The starting design was a 116-residue nanobody set against a DinB family protein from Bacteroidota, with CDR1 and CDR2 along a target helix and CDR3 reaching into an aromatic patch beside it. All structures and effects here are computed predictions and may not reflect real binding.

Target sequence: MKSIKIILCALLFITVSFRNDAGLSDSERKYASGLMSESRQALLSMVKGLTAAQLAFKADTASWSVAECIEHIAITENGLFDYSQIALKSAADPSKRDSVKYTDQDVLKMITDRSSKFKAQDAVAPTGRFGSTQAALQAFTKSRDEHIAYVKTTSDDLRNHYNDFPFGKFDAFQTIIFMVGHCQRHTAQIAEIMQNPAFPKSKK

Starting nanobody: EVQLVESGGGQVETGGSLRLSCQASGSILRFFFMAWFRQRPGKEREFVATIRIFTGTTTYGSSVKGRFTISRDNAKSTVYLQMNSLKPEDTAVYYCYAEALFSHSWGQGTQVTVSS

Co-folded model of the target and the binder:
Amino acid sequence: MKSIKIILCALLFITVSFRNDAGLSDSERKYASGLMSESRQALLSMVKGLTAAQLAFKADTASWSVAECIEHIAITENGLFDYSQIALKSAADPSKRDSVKYTDQDVLKMITDRSSKFKAQDAVAPTGRFGSTQAALQAFTKSRDEHIAYVKTTSDDLRNHYNDFPFGKFDAFQTIIFMVGHCQRHTAQIAEIMQNPAFPKSKK
Amino acid sequence: EVQLVESGGGQVETGGSLRLSCQASGSILRFFFMAWFRQRPGKEREFVATIRIFTGTTTYGSSVKGRFTISRDNAKSTVYLQMNSLKPEDTAVYYCYAEALFSHSWGQGTQVTVSS
Repeated sequence: MKSIKIILCALLFITVSFRNDAGLSDSERKYASGLMSESRQALLSMVKGLTAAQLAFKADTASWSVAECIEHIAITENGLFDYSQIALKSAADPSKRDSVKYTDQDVLKMITDRSSKFKAQDAVAPTGRFGSTQAALQAFTKSRDEHIAYVKTTSDDLRNHYNDFPFGKFDAFQTIIFMVGHCQRHTAQIAEIMQNPAFPKSKK
Repeated sequence: EVQLVESGGGQVETGGSLRLSCQASGSILRFFFMAWFRQRPGKEREFVATIRIFTGTTTYGSSVKGRFTISRDNAKSTVYLQMNSLKPEDTAVYYCYAEALFSHSWGQGTQVTVSS
């Protein structure tokens, strides 16, 4: 009697040999999703229970209110995520890796430094497009939850697609890190507004 | 610097229609969104409509929802505002706005006057 050899093992070896290296590592996924979850919670906790007067307070006519910072965070969350996805419309280009001069941590540090020249680059007029601060927070939360799910599960090759910034080239993953840091930057701005001596008291 | 030029303003009767255009000096694909604002006599500038450039998703101010439509033509670097069922309270200077990653631009404005 002849032994039947299972050809299935050879097919399994072939499929394993073509492993796709394009996706994010587990540590990259954990890093990005952790930053996203933490920054989401920091913003929501900071602004929870603020009154209409507190949300609308401006230190002067040139300054933003808490409400305006929240709207800006919500708009820019979508804009920077979209920018990272636009990078994926071009072909992957591993030869451009040498043009990316920043680490992921450099990117985060660059945008979160409130003393940096980015203050002038942050001067974008709020649009009032959400109708309320609650609606802006809901829009932000929905987008951030989708972005968390994306970085946890995507098979996109974010490291070989790029976006141009005034200060240099980022890969598409770094554009997402920059998006998270932008939220952190403006959450810190909200904290500064709330520490103003003239900031309305919640009771009395 | 990107320049925005509005056109299509003018005088129209109550219930009439106008279409505003906003031409950008370069590709609009560089913007996060483009928007229309207006300033009514004696009032602050107020939001009218916005379009998210990558997705085409639109949002409207409550006073214009259902009457106004924002749209874009990427090949012409142009954003439009179709204004229908116009009312005297729509009389304003209409401004085009564009926001990019680290910059923004305002147009010079175009007058819309809705007569009774």

Numbering is sequential along each chain, with no antibody scheme. The binder's F32, F33, R52 and F54 lined the helix between target I75 and K89. Its L101 and F102 met the patch around target F165, F167 and F178, while framework F37 and F47 covered the target loop at T127 to R129.

The first variant was R52N, in CDR2, where the arginine lay against target N78 and formed a salt bridge with D82. R52N appeared highly detrimental to predicted binding. No reliable pose emerged, probably because a short, neutral asparagine cannot replace that charge pair.

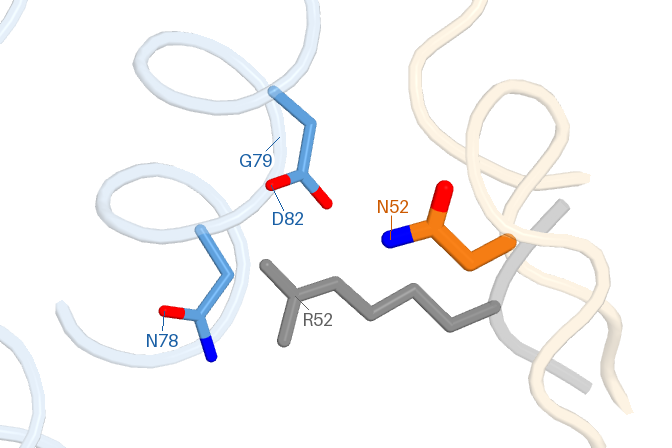
R52N near target N78, G79 and D82, with the old side chain gray, the new one orange and target residues blue. In every panel, a dashed line is a polar contact in that particular model; the discussion ignores those that don't recur across predictions.

F32E changed a CDR1 ring that rested on target G79 and L80. The prediction was that binding went sharply down. The binder had no clear placement, and a carboxylate would plausibly pay heavily to shed its water against glycine and leucine.

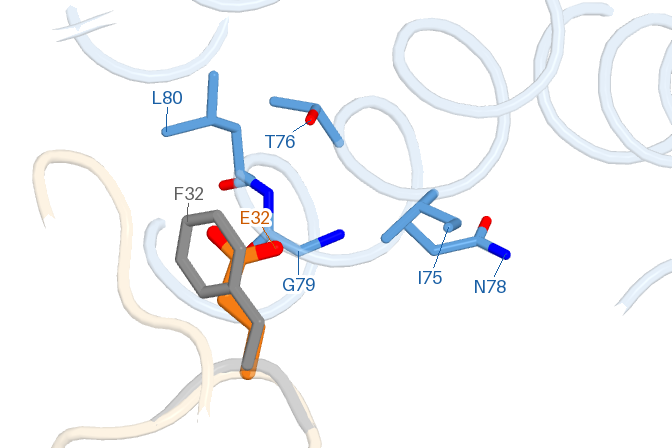
F32E, overlaid on the earlier pose, near target T76, G79 and L80.

R52P and T55E replaced the arginine paired with target D82 and a CDR2 threonine that grazed the same aspartate. Their computed effect on binding was strongly negative. The complex was uncertain, but proline removes the salt bridge and restricts the backbone, and glutamate could repel D82.

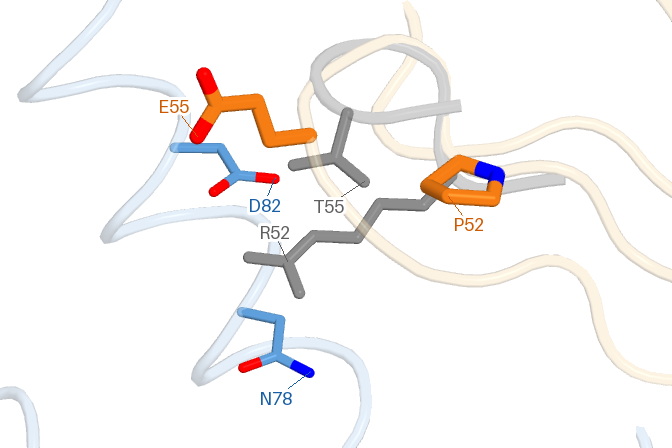
R52P and T55E on the earlier pose, with target N78 and D82.

Next, R52P came with Y97F, which took the hydroxyl from a CDR3 tyrosine brushing target V124. Put simply, the pair was expected to make the binder stick far less tightly. It found no convincing pose, and the theme shared by the variants at 52 was loss of the partner for target D82.

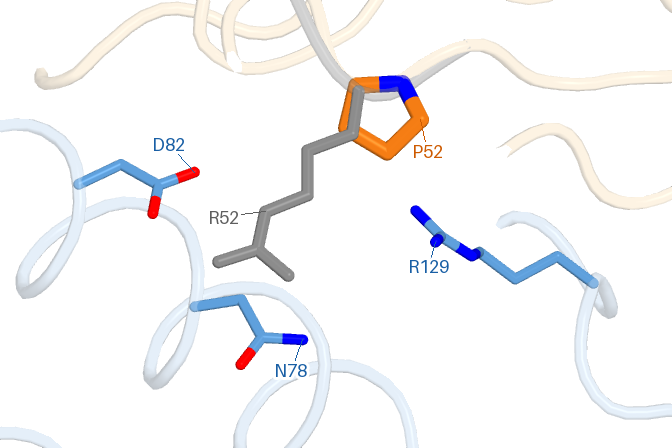
R52P on the earlier pose, with target N78, D82 and R129.

T55D, E99R and H104K altered the charge of CDR2 and CDR3. T55 had skimmed target D82, E99 had skimmed H72, I75 and T76, and H104 had leaned on V124. The set appeared detrimental to modelled binding. Without a dependable pose, the loss could not be assigned to any one substitution.

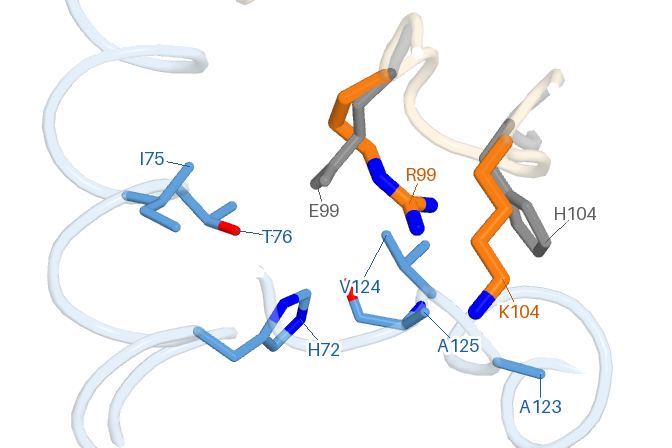
E99R and H104K on the earlier pose, near target H72, I75, T76 and V124.

F54Y added a hydroxyl to the CDR2 ring lying across target D82, Q85, I86 and K89, while E99F put a ring beside target I75. Predicted binding fell steeply. No trustworthy arrangement remained to show whether the hydroxyl, the added bulk or the lost charge mattered.

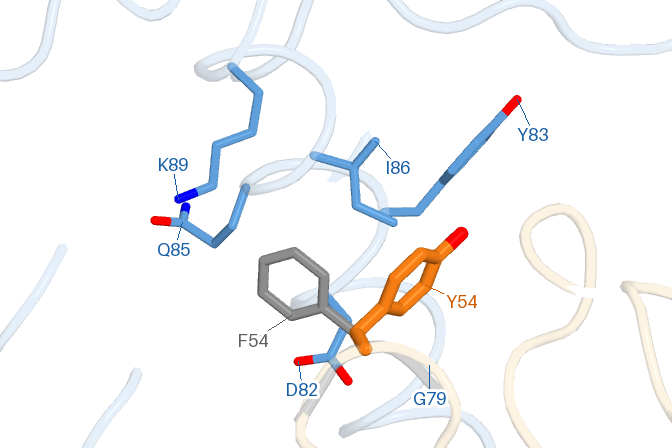
F54Y on the earlier pose, against target D82, Q85, I86 and K89.

E99Y alone replaced the glutamate at the edge of target H72, I75 and T76. Its expected effect on binding was strongly negative. The binder lost its defined position, which such slight contacts do not explain, though the site may need the charge or lack room for a ring.

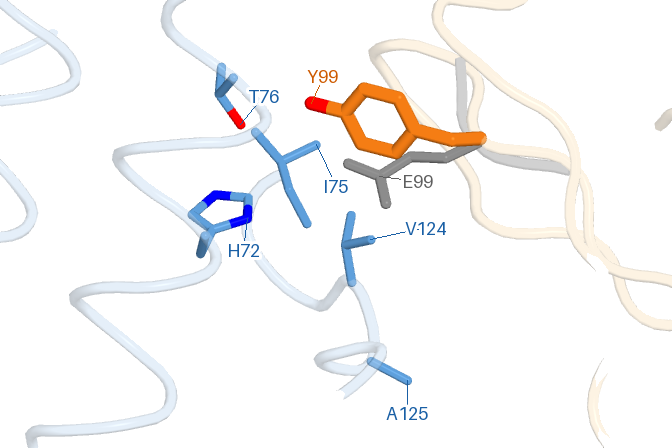
E99Y on the earlier pose, near target H72, I75 and T76.

F54L, paired with E99Y, trimmed the ring that covered target Q85 and I86. This binder was predicted to hold on much less tightly. Its placement was unresolved, and since E99Y had done similar damage alone, little could be learned about leucine at 54.

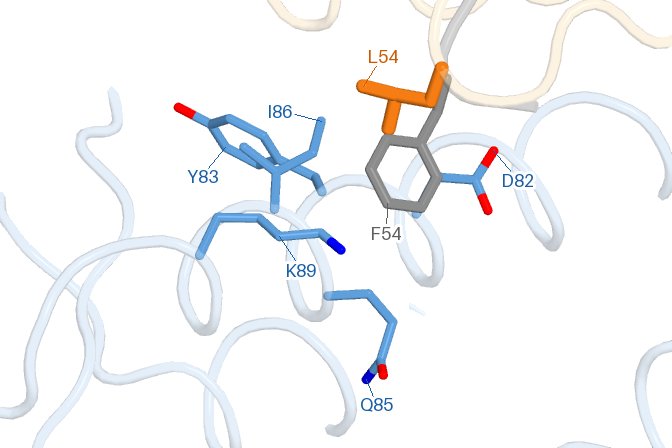
F54L on the earlier pose, beside target D82, Q85, I86 and K89.

R30K, L101F and H104K were also made on the starting design. R30 in CDR1 had no lasting contact, L101 touched target L80 and F165, and H104 touched V124. The combination appeared beneficial to predicted binding and became the best design so far. F101 now met target T76, L80, F178 and H182, and K104 met Q121, while K30 stayed free and binder F102 lost target F178. Repacking of CDR3 seemed the likeliest cause, though no substitution was isolated.

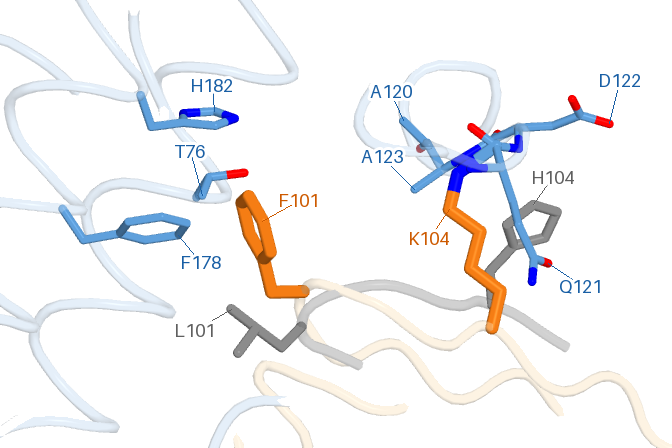
L101F and H104K among target T76, Q121, F178 and H182.

On that background, F101L and K104D changed the ring near target H182 and the lysine on Q121. Computed binding went up, making this the best design so far. L101 settled against target L80, F165 and F178, and D104 only brushed A123 and V124. Target R129 left binder T50 and gained a salt bridge with binder E99, so the benefit may have been partly indirect.

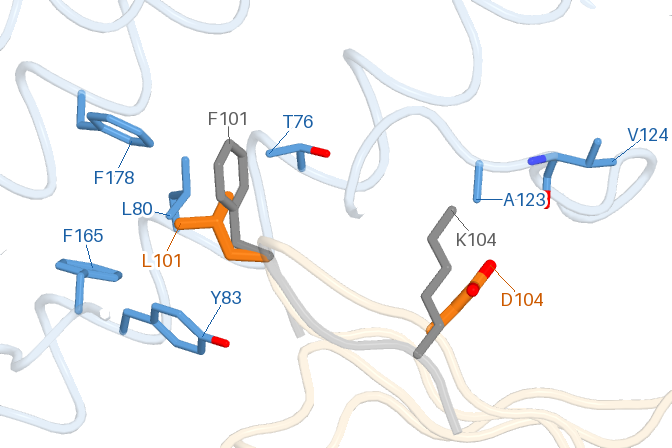
F101L and K104D with target L80, A123, V124, F165 and F178.

F33L then shrank the CDR1 residue on target I75. Its modelled effect on binding was positive, and it was carried forward. Leucine kept I75 and also reached target R129. Binder Y97 gained target T127 and binder E99 gained V124, although F102 let go of target F165. The smaller side chain probably let the target loop fit more snugly.

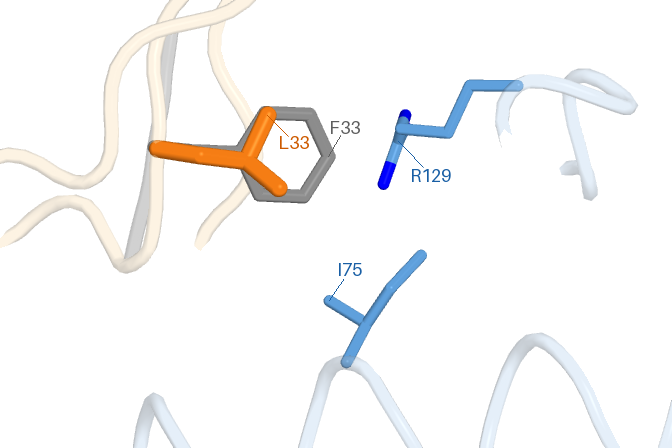
F33L with target I75 and R129.

F102T and D104L both fell in CDR3. F102 had nestled among target F118, A120, Q121 and F167, while D104 touched V124 and hydrogen-bonded to the A125 backbone. Put simply, the predicted grip became far weaker. The pose shifted, with T102 keeping only target F118 and L104 meeting W64 and A120, and binder K30 and F32 both lost target Y83. Removing the ring and the polar anchor together probably unseated the binder, despite new contacts with target P126 and H72.

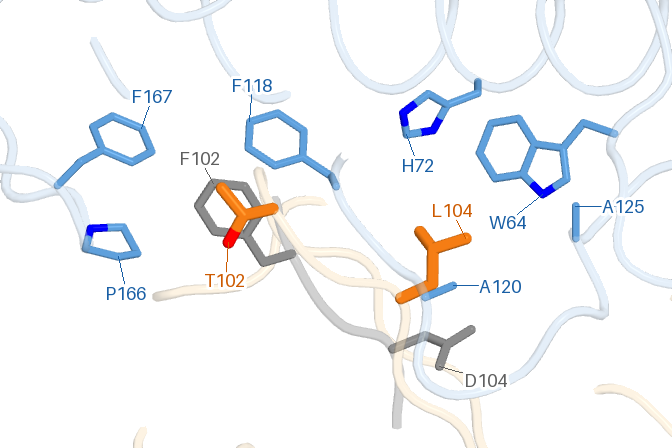
F102T and D104L near target W64, F118, A120 and A125.

Y97N, L101R and F102Y made CDR3 more polar. Y97 had rested on target T127 and F102 in the aromatic patch, while L101 touched target L80 and F165 and bonded through its backbone to Q121. The trio appeared very detrimental to computed binding. No settled complex formed, and burying arginine among hydrophobic side chains was one likely cost.

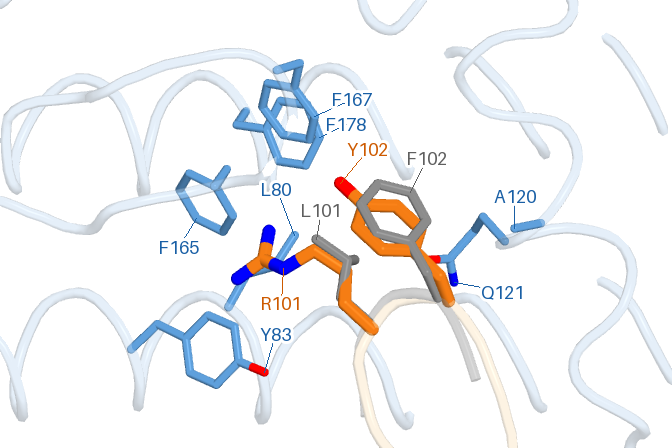
L101R and F102Y on the earlier pose, near target L80, F165, F167 and F178.

E99Y and S103V replaced the glutamate that now touched target V124 and paired with R129, and a serine that grazed V124. The call was that predicted binding dropped sharply. The pose was indeterminate, but tyrosine cannot make that salt bridge, and the result echoed E99Y alone.

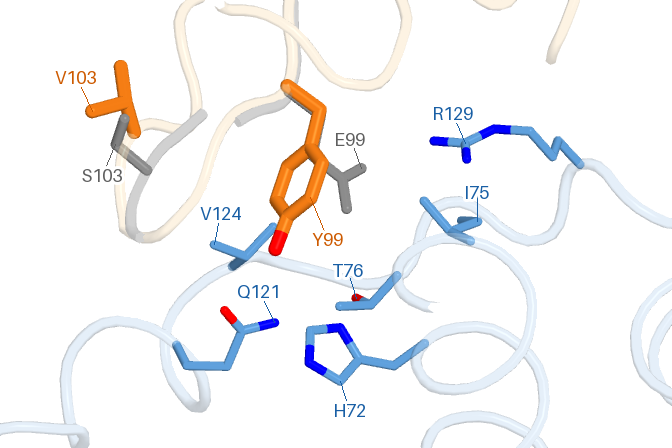
E99Y and S103V on the earlier pose, near target I75, V124 and R129.

L101I, F102M and S103G changed the leucine on target L80 and F165, the ring by F118 and F167, and the serine near V124. Their expected effect on binding was strongly negative. I101 still had hydrophobic partners, but M102 touched only target P166 and F167, G103 made no steady contact, and binder K30 lost its bond to target Y83. The missing ring or a looser loop could have been responsible.

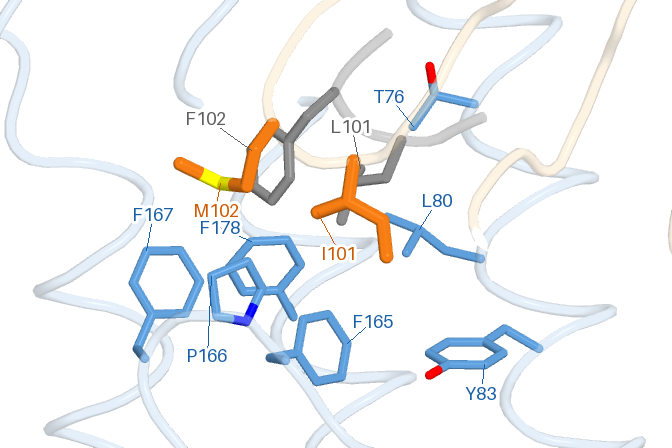
L101I and F102M with target L80, F165, P166 and F167.

S103I and D104K replaced that same serine and the aspartate bonded to the backbone of target A125. Together they were predicted to make the binder stick more tightly, giving a new best design so far. K104 lay along target A123, V124 and A125 and hydrogen-bonded to the backbone of Q121 and A123, while I103 had no stable partner. Binder F37 moved from target T127 to P126 and R129. Lysine suits exposed backbone carbonyls, though isoleucine may have helped shape CDR3.

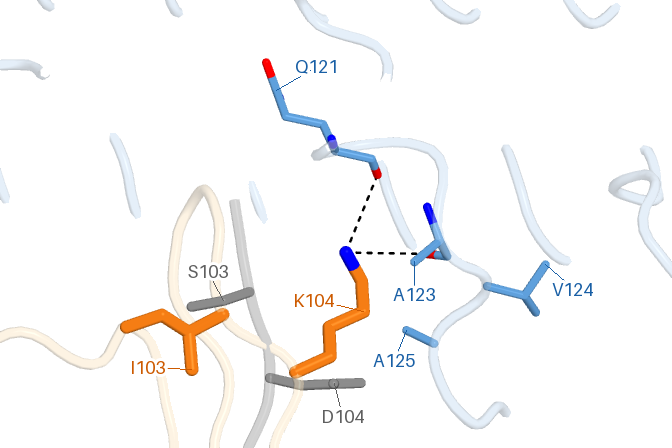
S103I and D104K beside target Q121, A123, V124 and A125.

K30L, L101F and F102V followed. The K30 backbone had bonded to target Y83, L101 had touched F165, F167 and F178, and F102 had touched F118, Q121, P166 and F167. These appeared highly detrimental to modelled binding, and no credible pose resulted. Since L101F had featured in an earlier gain, suspicion fell more on the small valine, although K30L could not be excluded.

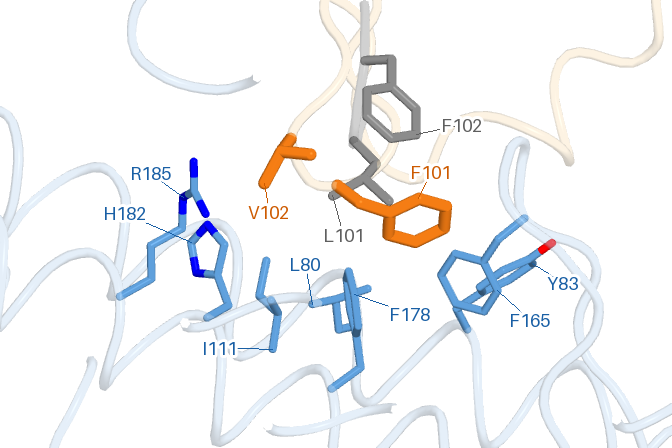
L101F and F102V near target L80, Y83, F165 and F178.

Y97H and F102I changed the tyrosine on target P126 and the ring between F118 and F167. Computed binding went far down. H97 kept P126, but I102 held only a backbone hydrogen bond to target Q121, and binder K104 traded packing against target A123 and A125 for D122. Isoleucine probably could not span the patch as phenylalanine had.

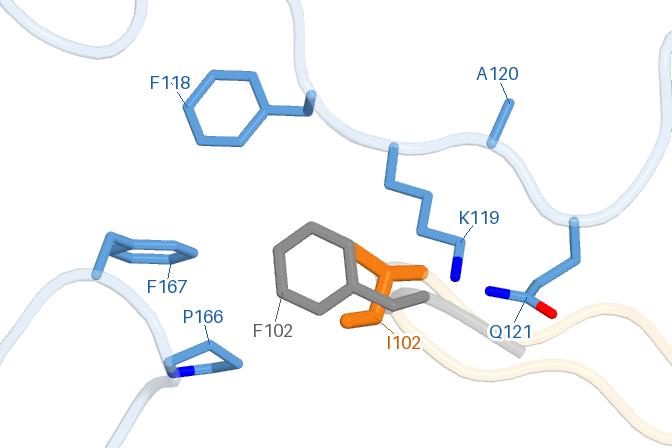
F102I with target F118, Q121, P166 and F167.

The best design overall carried R30K, F33L, S103I and H104K relative to the start. It was predicted to bind far better, with a confidently modelled interface.

Final nanobody: EVQLVESGGGQVETGGSLRLSCQASGSILKFFLMAWFRQRPGKEREFVATIRIFTGTTTYGSSVKGRFTISRDNAKSTVYLQMNSLKPEDTAVYYCYAEALFIKSWGQGTQVTVSS

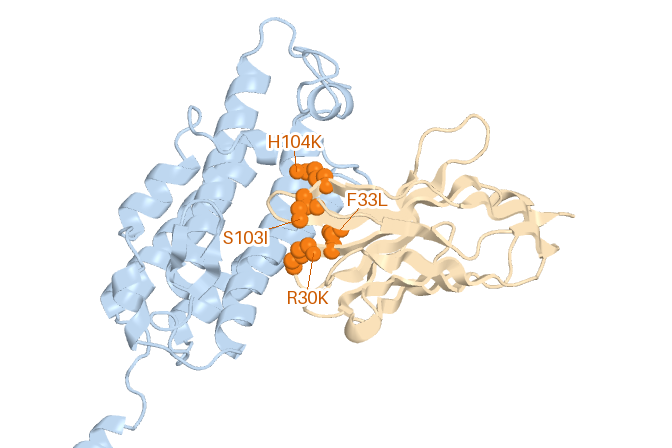
The final complex, with the target pale blue, the binder pale orange and side chains that differ from the start as orange spheres.

Along the target helix, the predictions favored a binder with R52 paired to target D82, flanked by the rings of F32 and F54, and with leucine at 33 against target I75. At the aromatic patch they favored a hydrophobic residue at binder position 101, leucine in the best design, and phenylalanine at 102. Every variant replacing F102 fared much worse, though always with other substitutions present. Along the target loop they favored binder E99 paired with target R129, K104 reaching the backbone, and aromatic cover from binder F37, F47, Y97 and W106. The changes to avoid were removing either salt bridge, putting charge at 32 or probably 101, adding a ring at 99, and giving up the ring at 102.